User: The target is a YdhG-like domain-containing protein from Alphaproteobacteria.

Target sequence: MGKSQTVEEFLSALSHRRIDDIRALRRILLGVDPGVSERIKWNAPSFCWAGDDRITMRLHPGDRLELILHRGVKTKDASTFRFVDPTGRIEWAAPDRGVVRINDPEADIEELVALAKAWFAATA

Starting nanobody, numbered sequentially along the chain: QVQLQESGGGLVQAGGSLRLSCAASGSITNFFVMGWYRQAPGKQRELVAVITSGFINYADSVKGRFTISRDNAKNTVYLQMDSLRPEDTAVYYCNALDLTNLADNYWGQGTQVTVSS

Folding the sequences together gives this model.
């Protein structure tokens, strides 16, 4: 079987116009809490909390850079799930799955940290 | 190097109030995201409140009862806890994140809050 690819190996091989923004966003999400870990999932960097993927980058097609806020690999019942979006920037695809478009991660760092802290807490 | 010191915990009757303080000292910048977490026995640490220059966010379980605030002149963050319930019983930890160096995530030693029925 093939080897697991690290996030650093993935990013070093990636041809993407916004690579500097992707690397900045990675640093921000890892810095939110020492309990955050990273891996490659769905052909993108994915940030894990409490043993499961919770925030995953979407990098394609083109120069797309988005964060997918979700509750992991398996679809869960969201009928009682509630999340108060502290930023107003989440575009909801489902009650527990949202998309955040990233323009300038360093300019938005306070907002992104607050959002990630809230999302990790809500989905623990 | 930043040090965080919590104070203001204690024993209080249900329905009562407490005010926690977290004083930051050391090599402090203006770029901290600060907040409060809590951990009850046998449970994972959970976010209670976070404050930035532009945002305040609360856990759903404390919204409307707890208020976070910051005094930048004193490098101190506060958590006013009203209408306390027995389920608020936990060790409360102050947290600060330096936005210019995200590896610098600081935690206090914690202060015990016990709410009796």
């Amino acid at each position: 079987m093939g080897k697991s690819q690290t996030v650093e190996e993935f990013l070093s091989a990636l041809s993407h116009r916004r690579i500097d923004d992707i690397r900045a966003l990675r640093r921000i999400l890892l810095g939110v809490d020492p309990g955050v870990s990273e891996r490659i999932k769905w052909n993108a960097p994915s940030f894990c909390w409490a043993g499961d993927d919770r925030i995953t980058m979407r990098l394609h097609p083109g120069d797309r850079l988005e964060l997918i806020l979700h509750r992991g690999v398996k679809t869960k019942d969201a009928s009682t799930f509630r999340f108060v979006d502290p930023t107003g920037r989440i575009e909801w695809a489902a009650p527990d799955r949202g998309v955040v478009r990233i323009n300038d991660p360093e300019a938005d760092i306070e907002e992104l940290v607050a959002l990630a802290k809230a999302w990790f807490a809500a989905t623990a | 190097q930043v040090q965080l010191q919590e104070s203001g915990g204690g024993l209080v009757q249900a329905g009562g109030s407490l005010r926690l303080s977290c004083a930051a000292s050391g090599s402090i910048t203006n770029f901290f995201v600060m907040g409060w977490y809590r951990q009850a026995p046998g449970k994972q640490r959970e976010l209670v409140a976070v404050i930035t220059s532009g945002f305040i966010n609360y856990a759903d379980s404390v919204k409307g009862r707890f208020t976070i605030s910051r005094d930048n002149a004193k490098n101190t963050v506060y958590l006013q806890m009203d209408s306390l319930r027995p389920e608020d019983t936990a060790v409360y930890y102050c947290n600060a994140l330096d936005l210019t160096n995200l590896a610098d995530n600081y935690w206090g030693q914690g202060t015990q809050v016990t709410v009796s029925s």

Model: All structures and binding effects here, however plausible, are computed rather than measured.

User: Round one changes the binder's leucine 97 to phenylalanine and leucine 99 to valine. What happens?

Model: In CDR3, Leu97 grazes the target's Gly31, Val32 and Val113, while Leu99 rests on its Ile109 and Glu110. The pair is predicted to bind worse, so the start remains the template, the design that receives the next mutations. No reliable pose emerges to show which change is responsible.

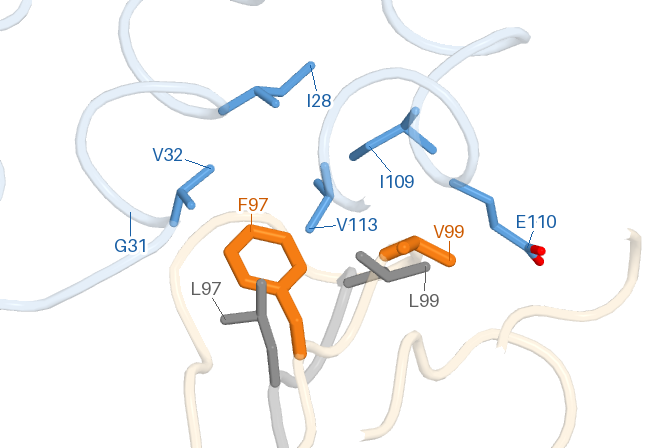
Leucine 97 to phenylalanine and leucine 99 to valine, with old side chains gray, new ones orange, and target residues, including Val32, Ile109 and Val113, blue. The close-ups each come from a single predicted structure, whose polar contacts are dashed; the text counts only contacts that most of the models share.

User: What about leucine 102 to phenylalanine?

Model: This CDR3 leucine lies against the target's helical Arg27, Ile28 and Ile109. Computed binding goes down sharply. The variant cannot be placed with confidence, but a rigid ring may be too bulky for a spot that accommodates leucine.

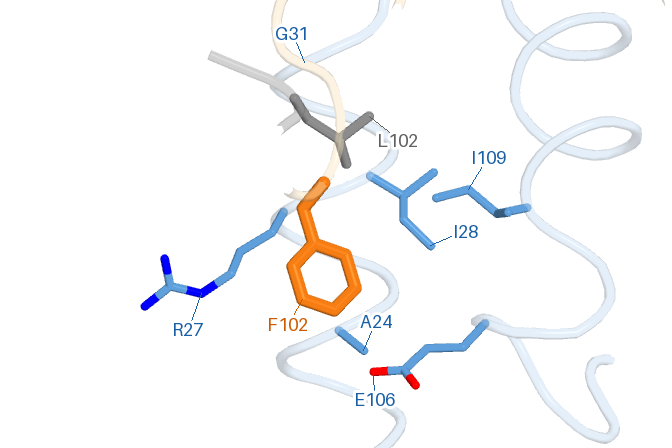
Leucine 102 to phenylalanine, beside target Arg27, Ile28 and Ile109.

User: And threonine 52 to aspartate with phenylalanine 55 to tryptophan?

Model: Both are in CDR2, where Thr52 touches target Glu110 and Phe55 touches target Pro86 and Glu111. The variant ranks far worse and has no dependable pose. Repulsion between aspartate and Glu110 is a plausible cause, though this round does not separate the mutations.

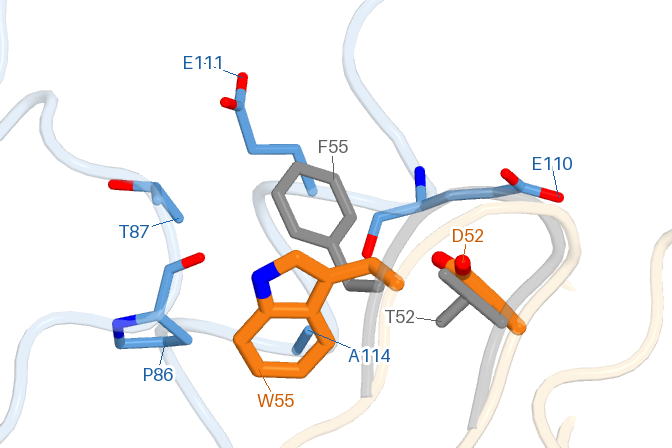
Threonine 52 to aspartate and phenylalanine 55 to tryptophan, laid onto the earlier pose near target Pro86, Glu110 and Glu111.

User: How does asparagine 57 to valine fare?

Model: Asn57, also in CDR2, leans on Pro86 in a target loop. This mutation is predicted to bind far better, and the variant becomes the template. Val57 keeps that contact and reaches the target's helical Ala114 and Ala118, while binder Phe55 now meets target Glu110. Proline and alanine offer a nonpolar surface, which probably suits valine better than a polar amide.

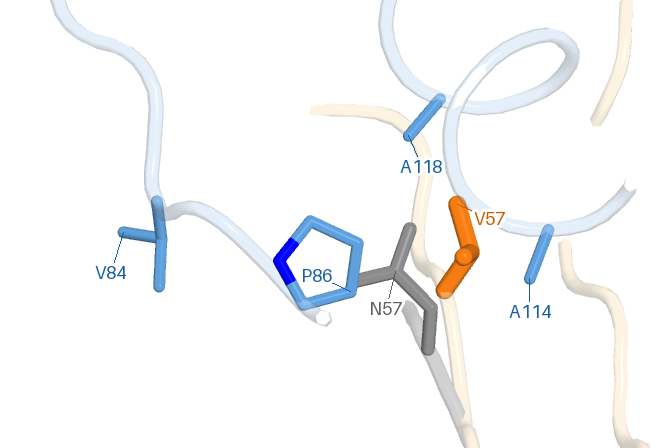
Asparagine 57 to valine, beside target Pro86, Ala114 and Ala118.

User: What does leucine 97 to tyrosine do?

Model: In this template, Leu97 only brushes target Gly31, Val32, Val113 and Lys117. Tyrosine is predicted to be strongly deleterious. It hydrogen-bonds to the backbone of target Ile28 and presses against Ile28 and Val113, and the binder's Val33, Asn95 and Asn105 gain contacts too. However, binder Thr52 and Gly54 lose their hydrogen bonds to target Glu110, and Phe55 loses touch with it. The larger ring may shift the nanobody, gaining contacts at the expense of CDR2.

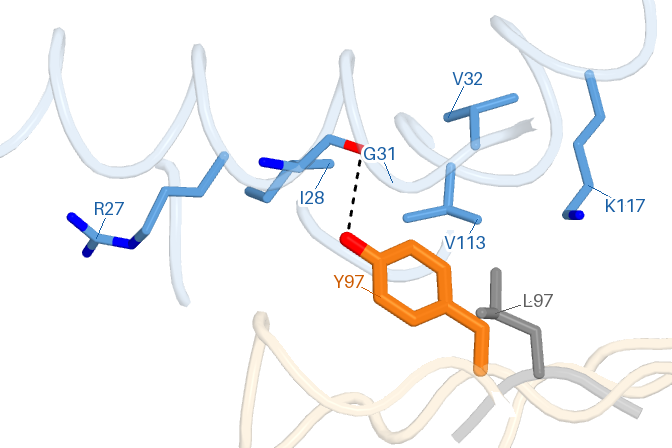
Leucine 97 to tyrosine, near target Ile28, Gly31 and Val113.

User: What about asparagine 30 to serine with leucine 97 to arginine?

Model: Asn30 in CDR1 has no lasting target contact, and Leu97 skims the patch around target Val32 and Lys117. The result is far inferior by the score, with no trustworthy pose. Arginine may be ill suited to mostly nonpolar surroundings beside a positive lysine, but serine's share is unknown.

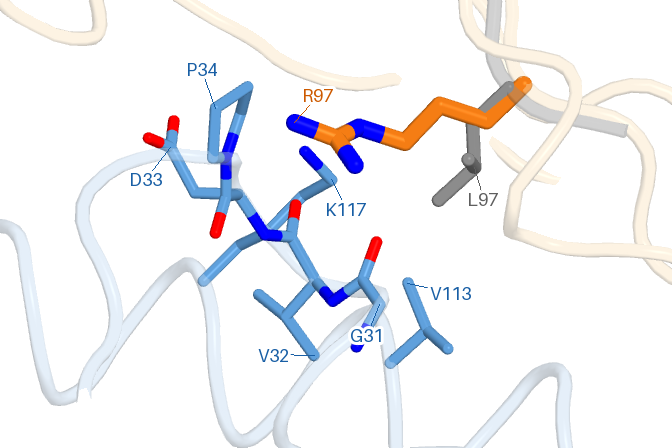
Leucine 97 to arginine, laid onto the earlier pose near target Val32, Val113 and Lys117.

User: And leucine 99 to histidine with asparagine 105 to tryptophan?

Model: Leu99 covers target Ile109, Glu110 and Val113, while Asn105, further along CDR3, just reaches target Pro34. Computed binding goes down steeply. The pose is uncertain, so contacts cannot explain the drop. A polar histidine on hydrophobic residues or crowding by tryptophan could each contribute.

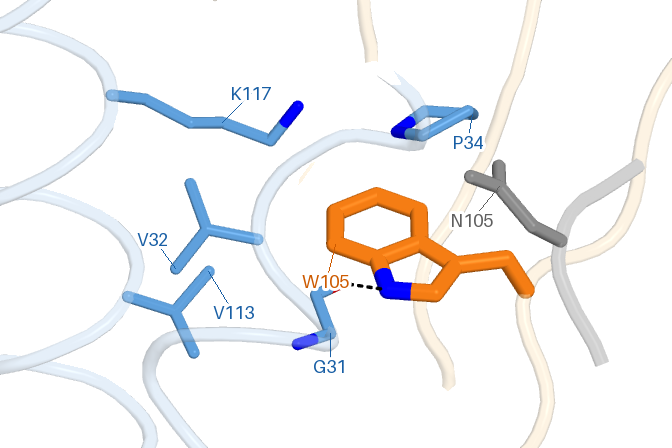
Asparagine 105 to tryptophan, near target Gly31, Val32 and Pro34.

User: How about threonine 52 to isoleucine, serine 53 to alanine and phenylalanine 55 to valine?

Model: Thr52 and Ser53 both hydrogen-bond to target Glu110, and Phe55 spans target Pro86, Thr87, Glu110, Glu111 and Ala114. The combination ranks far worse. Ile52 meets target Glu110, Val113 and Ala114, but Ala53 merely rests against Glu110, Val55 retains only Pro86, and binder Gly54 loses its backbone bond to Glu110. Removing the hydroxyls and the broad ring together probably costs more than isoleucine returns.

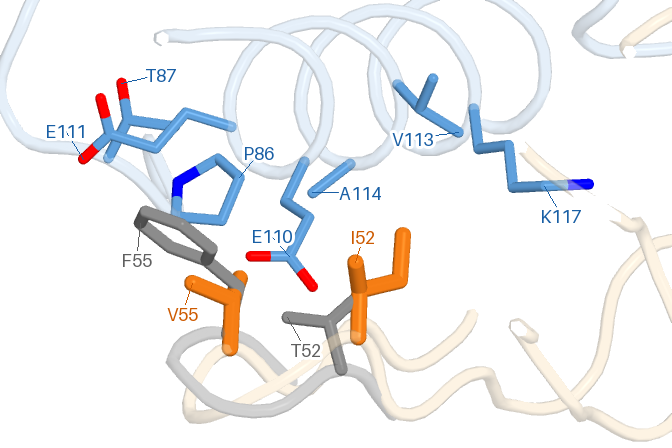
Phenylalanine 55 to valine and threonine 52 to isoleucine, beside target Pro86, Glu110 and Ala114.

User: What happens with leucine 99 to methionine?

Model: Leu99 sits on Ile109, Glu110 and Val113 of the target helix. Methionine is predicted to bind worse. It keeps the first two contacts but loses Val113, suggesting that branched leucine fits this patch better than a flexible, unbranched chain.

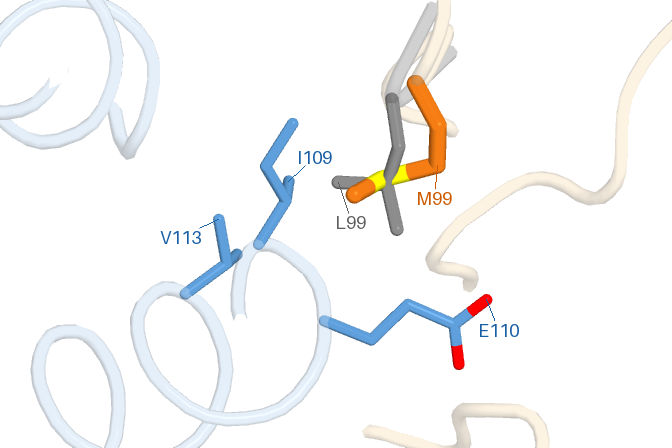
Leucine 99 to methionine, beside target Ile109, Glu110 and Val113.

User: And leucine 102 to proline with asparagine 105 to aspartate?

Model: Here Leu102 nestles against target Ile28, Gly31 and Ile109, and Asn105 grazes target Pro34. The pair is predicted to be highly deleterious, and no convincing pose results. Proline could distort CDR3 while removing leucine's hydrophobic reach, although the added negative charge may also matter.

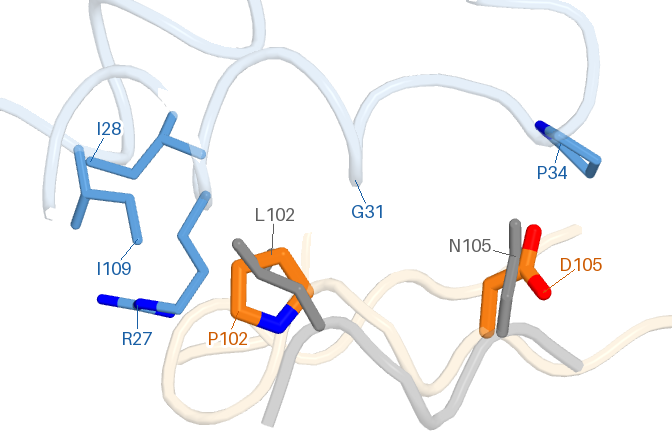
Leucine 102 to proline and asparagine 105 to aspartate, near target Ile28, Pro34 and Ile109.

User: What does phenylalanine 55 to asparagine do?

Model: The ring bridges the target's loop at Pro86 and Thr87 and its helix at Glu110, Glu111 and Ala114. Asparagine is inferior by the score. It hydrogen-bonds to the Pro86 backbone and still touches Ala114, but binder Thr52 and Gly54 no longer bond to Glu110. A new hydrogen bond apparently cannot replace a broad surface that may also steady its neighbours.

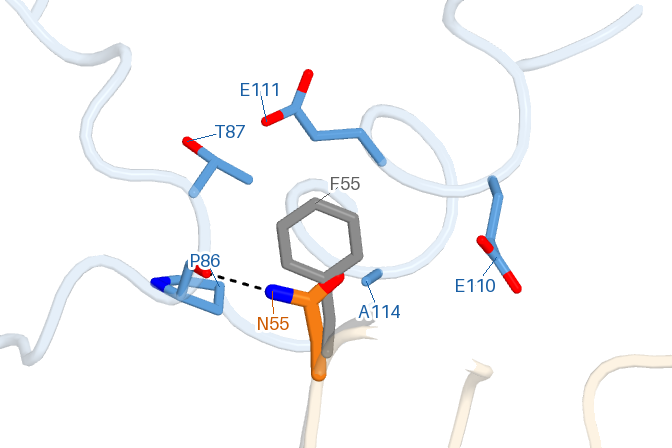
Phenylalanine 55 to asparagine, beside target Pro86, Glu110 and Ala114.

User: How about phenylalanine 55 to leucine with asparagine 105 to valine?

Model: Phe55 makes that same bridge, and Asn105 lightly touches target Pro34. This variant is predicted to bind much worse. Leu55 holds only target Glu111, while Val105 meets target Gly31 and binder Leu102 picks up target Arg27. Hydrophobicity alone seems insufficient at position 55, though valine's effect is not isolated.

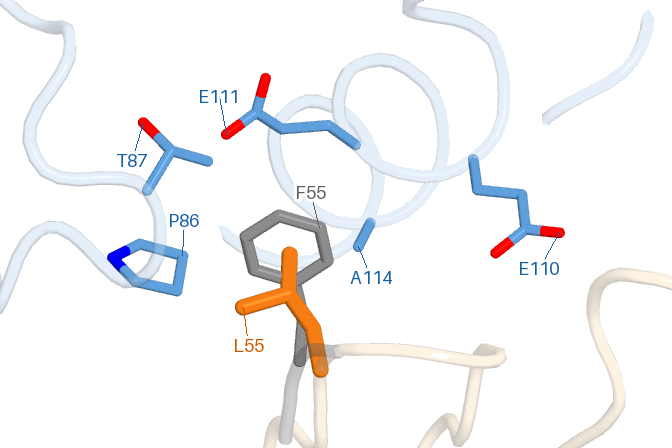
Phenylalanine 55 to leucine, near target Pro86, Thr87 and Glu111.

User: And phenylalanine 55 to tryptophan with asparagine 105 to histidine?

Model: Again, Phe55 lies across the target's loop and helix, and Asn105 brushes its Pro34. The pair is predicted to be roughly neutral, so the template stays. Trp55 preserves all of phenylalanine's contacts, while His105 bonds to the backbone of target Gly31 and touches Asp33 and Pro34, without a clear net gain. A large aromatic seems acceptable at 55, which points suspicion at aspartate in round three.

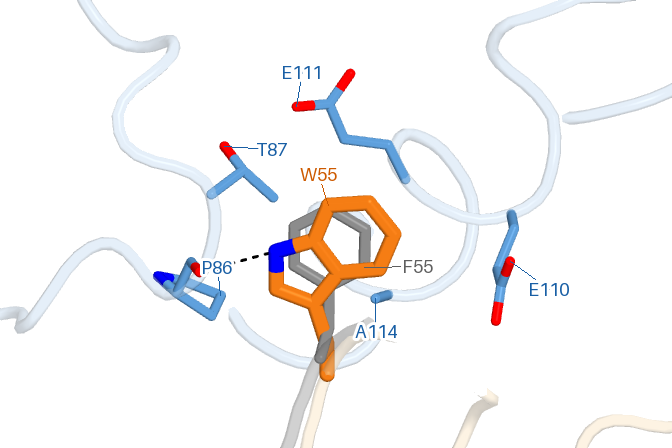
Phenylalanine 55 to tryptophan, beside target Pro86, Thr87, Glu111 and Ala114.

User: What about threonine 52 to isoleucine with glycine 54 to arginine?

Model: Both hydrogen-bond to target Glu110, Gly54 through its backbone. Computed binding goes up, and both mutations enter the template. Ile52 lies against target Glu110, Val113 and Ala114, while Arg54 only grazes target Glu111. Both original hydrogen bonds disappear, and binder Ser53 trades its backbone bond to Glu110 for packing. Binder Val50 and Val57 also lose target Lys117 and Pro86, respectively. Wider nonpolar contact, a positive charge near the glutamates, or both may outweigh these losses. Unlike in round eight, Ser53 and Phe55 remain intact.

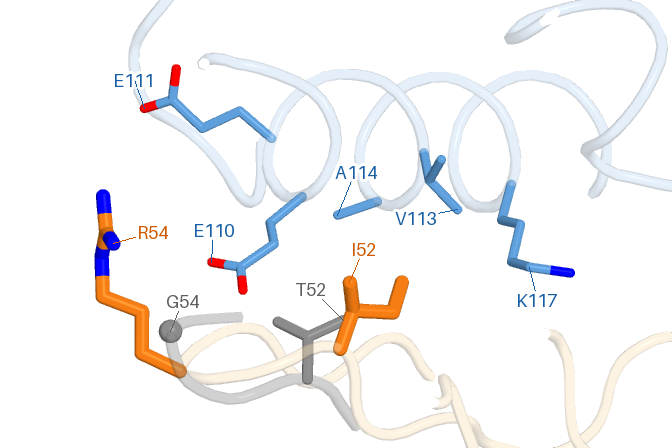
Threonine 52 to isoleucine and glycine 54 to arginine, near target Glu110, Glu111 and Val113.

User: How do isoleucine 52 to valine, valine 57 to isoleucine and alanine 103 to serine fare?

Model: Ile52 touches target Glu110, Val113 and Ala114, Val57 touches target Ala114 and Ala118, and Ala103 in CDR3 has no steady partner. The variant ranks better and becomes the template. Val52 keeps the same contacts, Ile57 adds target Pro86, and Ser103 stays unengaged, while binder Leu99 loses target Glu110. The longer reach at 57 is a plausible reason, but no mutation can be credited alone.

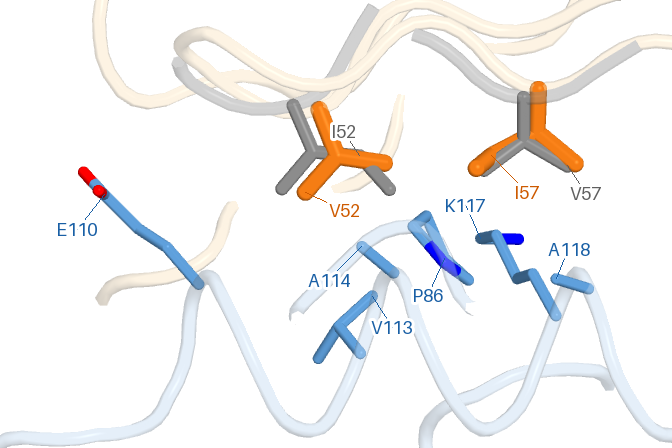
Isoleucine 52 to valine and valine 57 to isoleucine, beside target Pro86, Val113, Ala114 and Ala118.

User: What about isoleucine 57 to valine, leucine 97 to arginine and aspartate 104 to leucine?

Model: Ile57 covers target Pro86, Ala114 and Ala118, Leu97 skims target Gly31, Val32 and Lys117, and Asp104 in CDR3 makes no stable target contact. The combination is predicted to bind far worse and is dropped. No reliable pose accounts for this. Arginine at 97 is a suspect because it also appears in round six, though never alone.

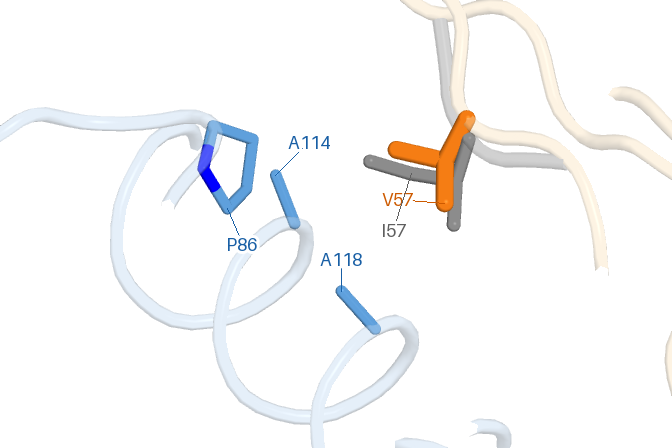
Isoleucine 57 to valine, laid onto the earlier pose near target Pro86, Ala114 and Ala118.

User: Which design ranks best overall?

Model: The template from round fifteen: QVQLQESGGGLVQAGGSLRLSCAASGSITNFFVMGWYRQAPGKQRELVAVIVSRFIIYADSVKGRFTISRDNAKNTVYLQMDSLRPEDTAVYYCNALDLTNLSDNYWGQGTQVTVSS

Relative to the start, it changes threonine 52 to valine, glycine 54 to arginine, asparagine 57 to isoleucine and alanine 103 to serine. It ranks far better, and its interface is predicted with confidence.

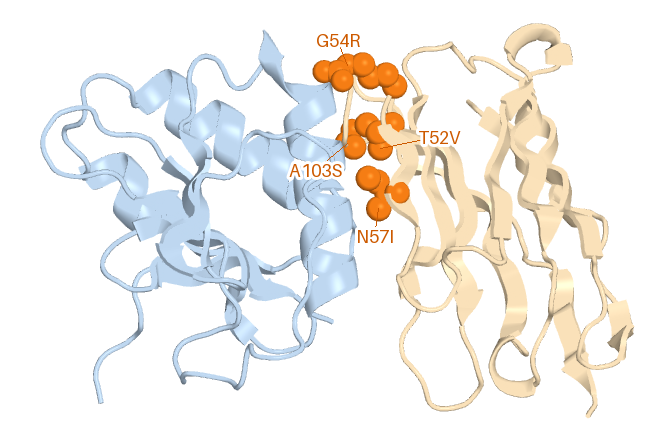
The whole final complex, with the target pale blue, the binder pale orange and side chains that differ from the start as orange spheres.

User: What does this target want from a binder?

Model: The predictions favor nonpolar coverage of the target helix around Val113, Ala114 and Ala118, extending to Pro86. In CDR2, that means valine or isoleucine at 57, where valine gives the clearest isolated gain, a similar branched residue at 52, and a broad aromatic at 55. Polar partners address the target's glutamates: in the best model, binder Ser53 hydrogen-bonds to Glu110 and Arg54 forms a salt bridge with Glu111.

In CDR3, they favor leucine at 99 and 102, against target Ile28, Ile109 and Val113, and also at 97, despite its light contact. The framework, never varied here, completes the modelled interface: Tyr37 hydrogen-bonds to target Lys117, Arg45 pairs with target Asp33, Leu47 lies on target Lys117 and Ala121, and Trp107 rests on target Pro34.

The predictions argue against tyrosine at 97, methionine at 99, phenylalanine at 102 and losing the ring at 55. Combined mutations also cast doubt on phenylalanine or arginine at 97, proline at 102 and aspartate at 52. Extra hydrogen bonds appear to be a poor trade when they cost CDR2 its fit against the target helix.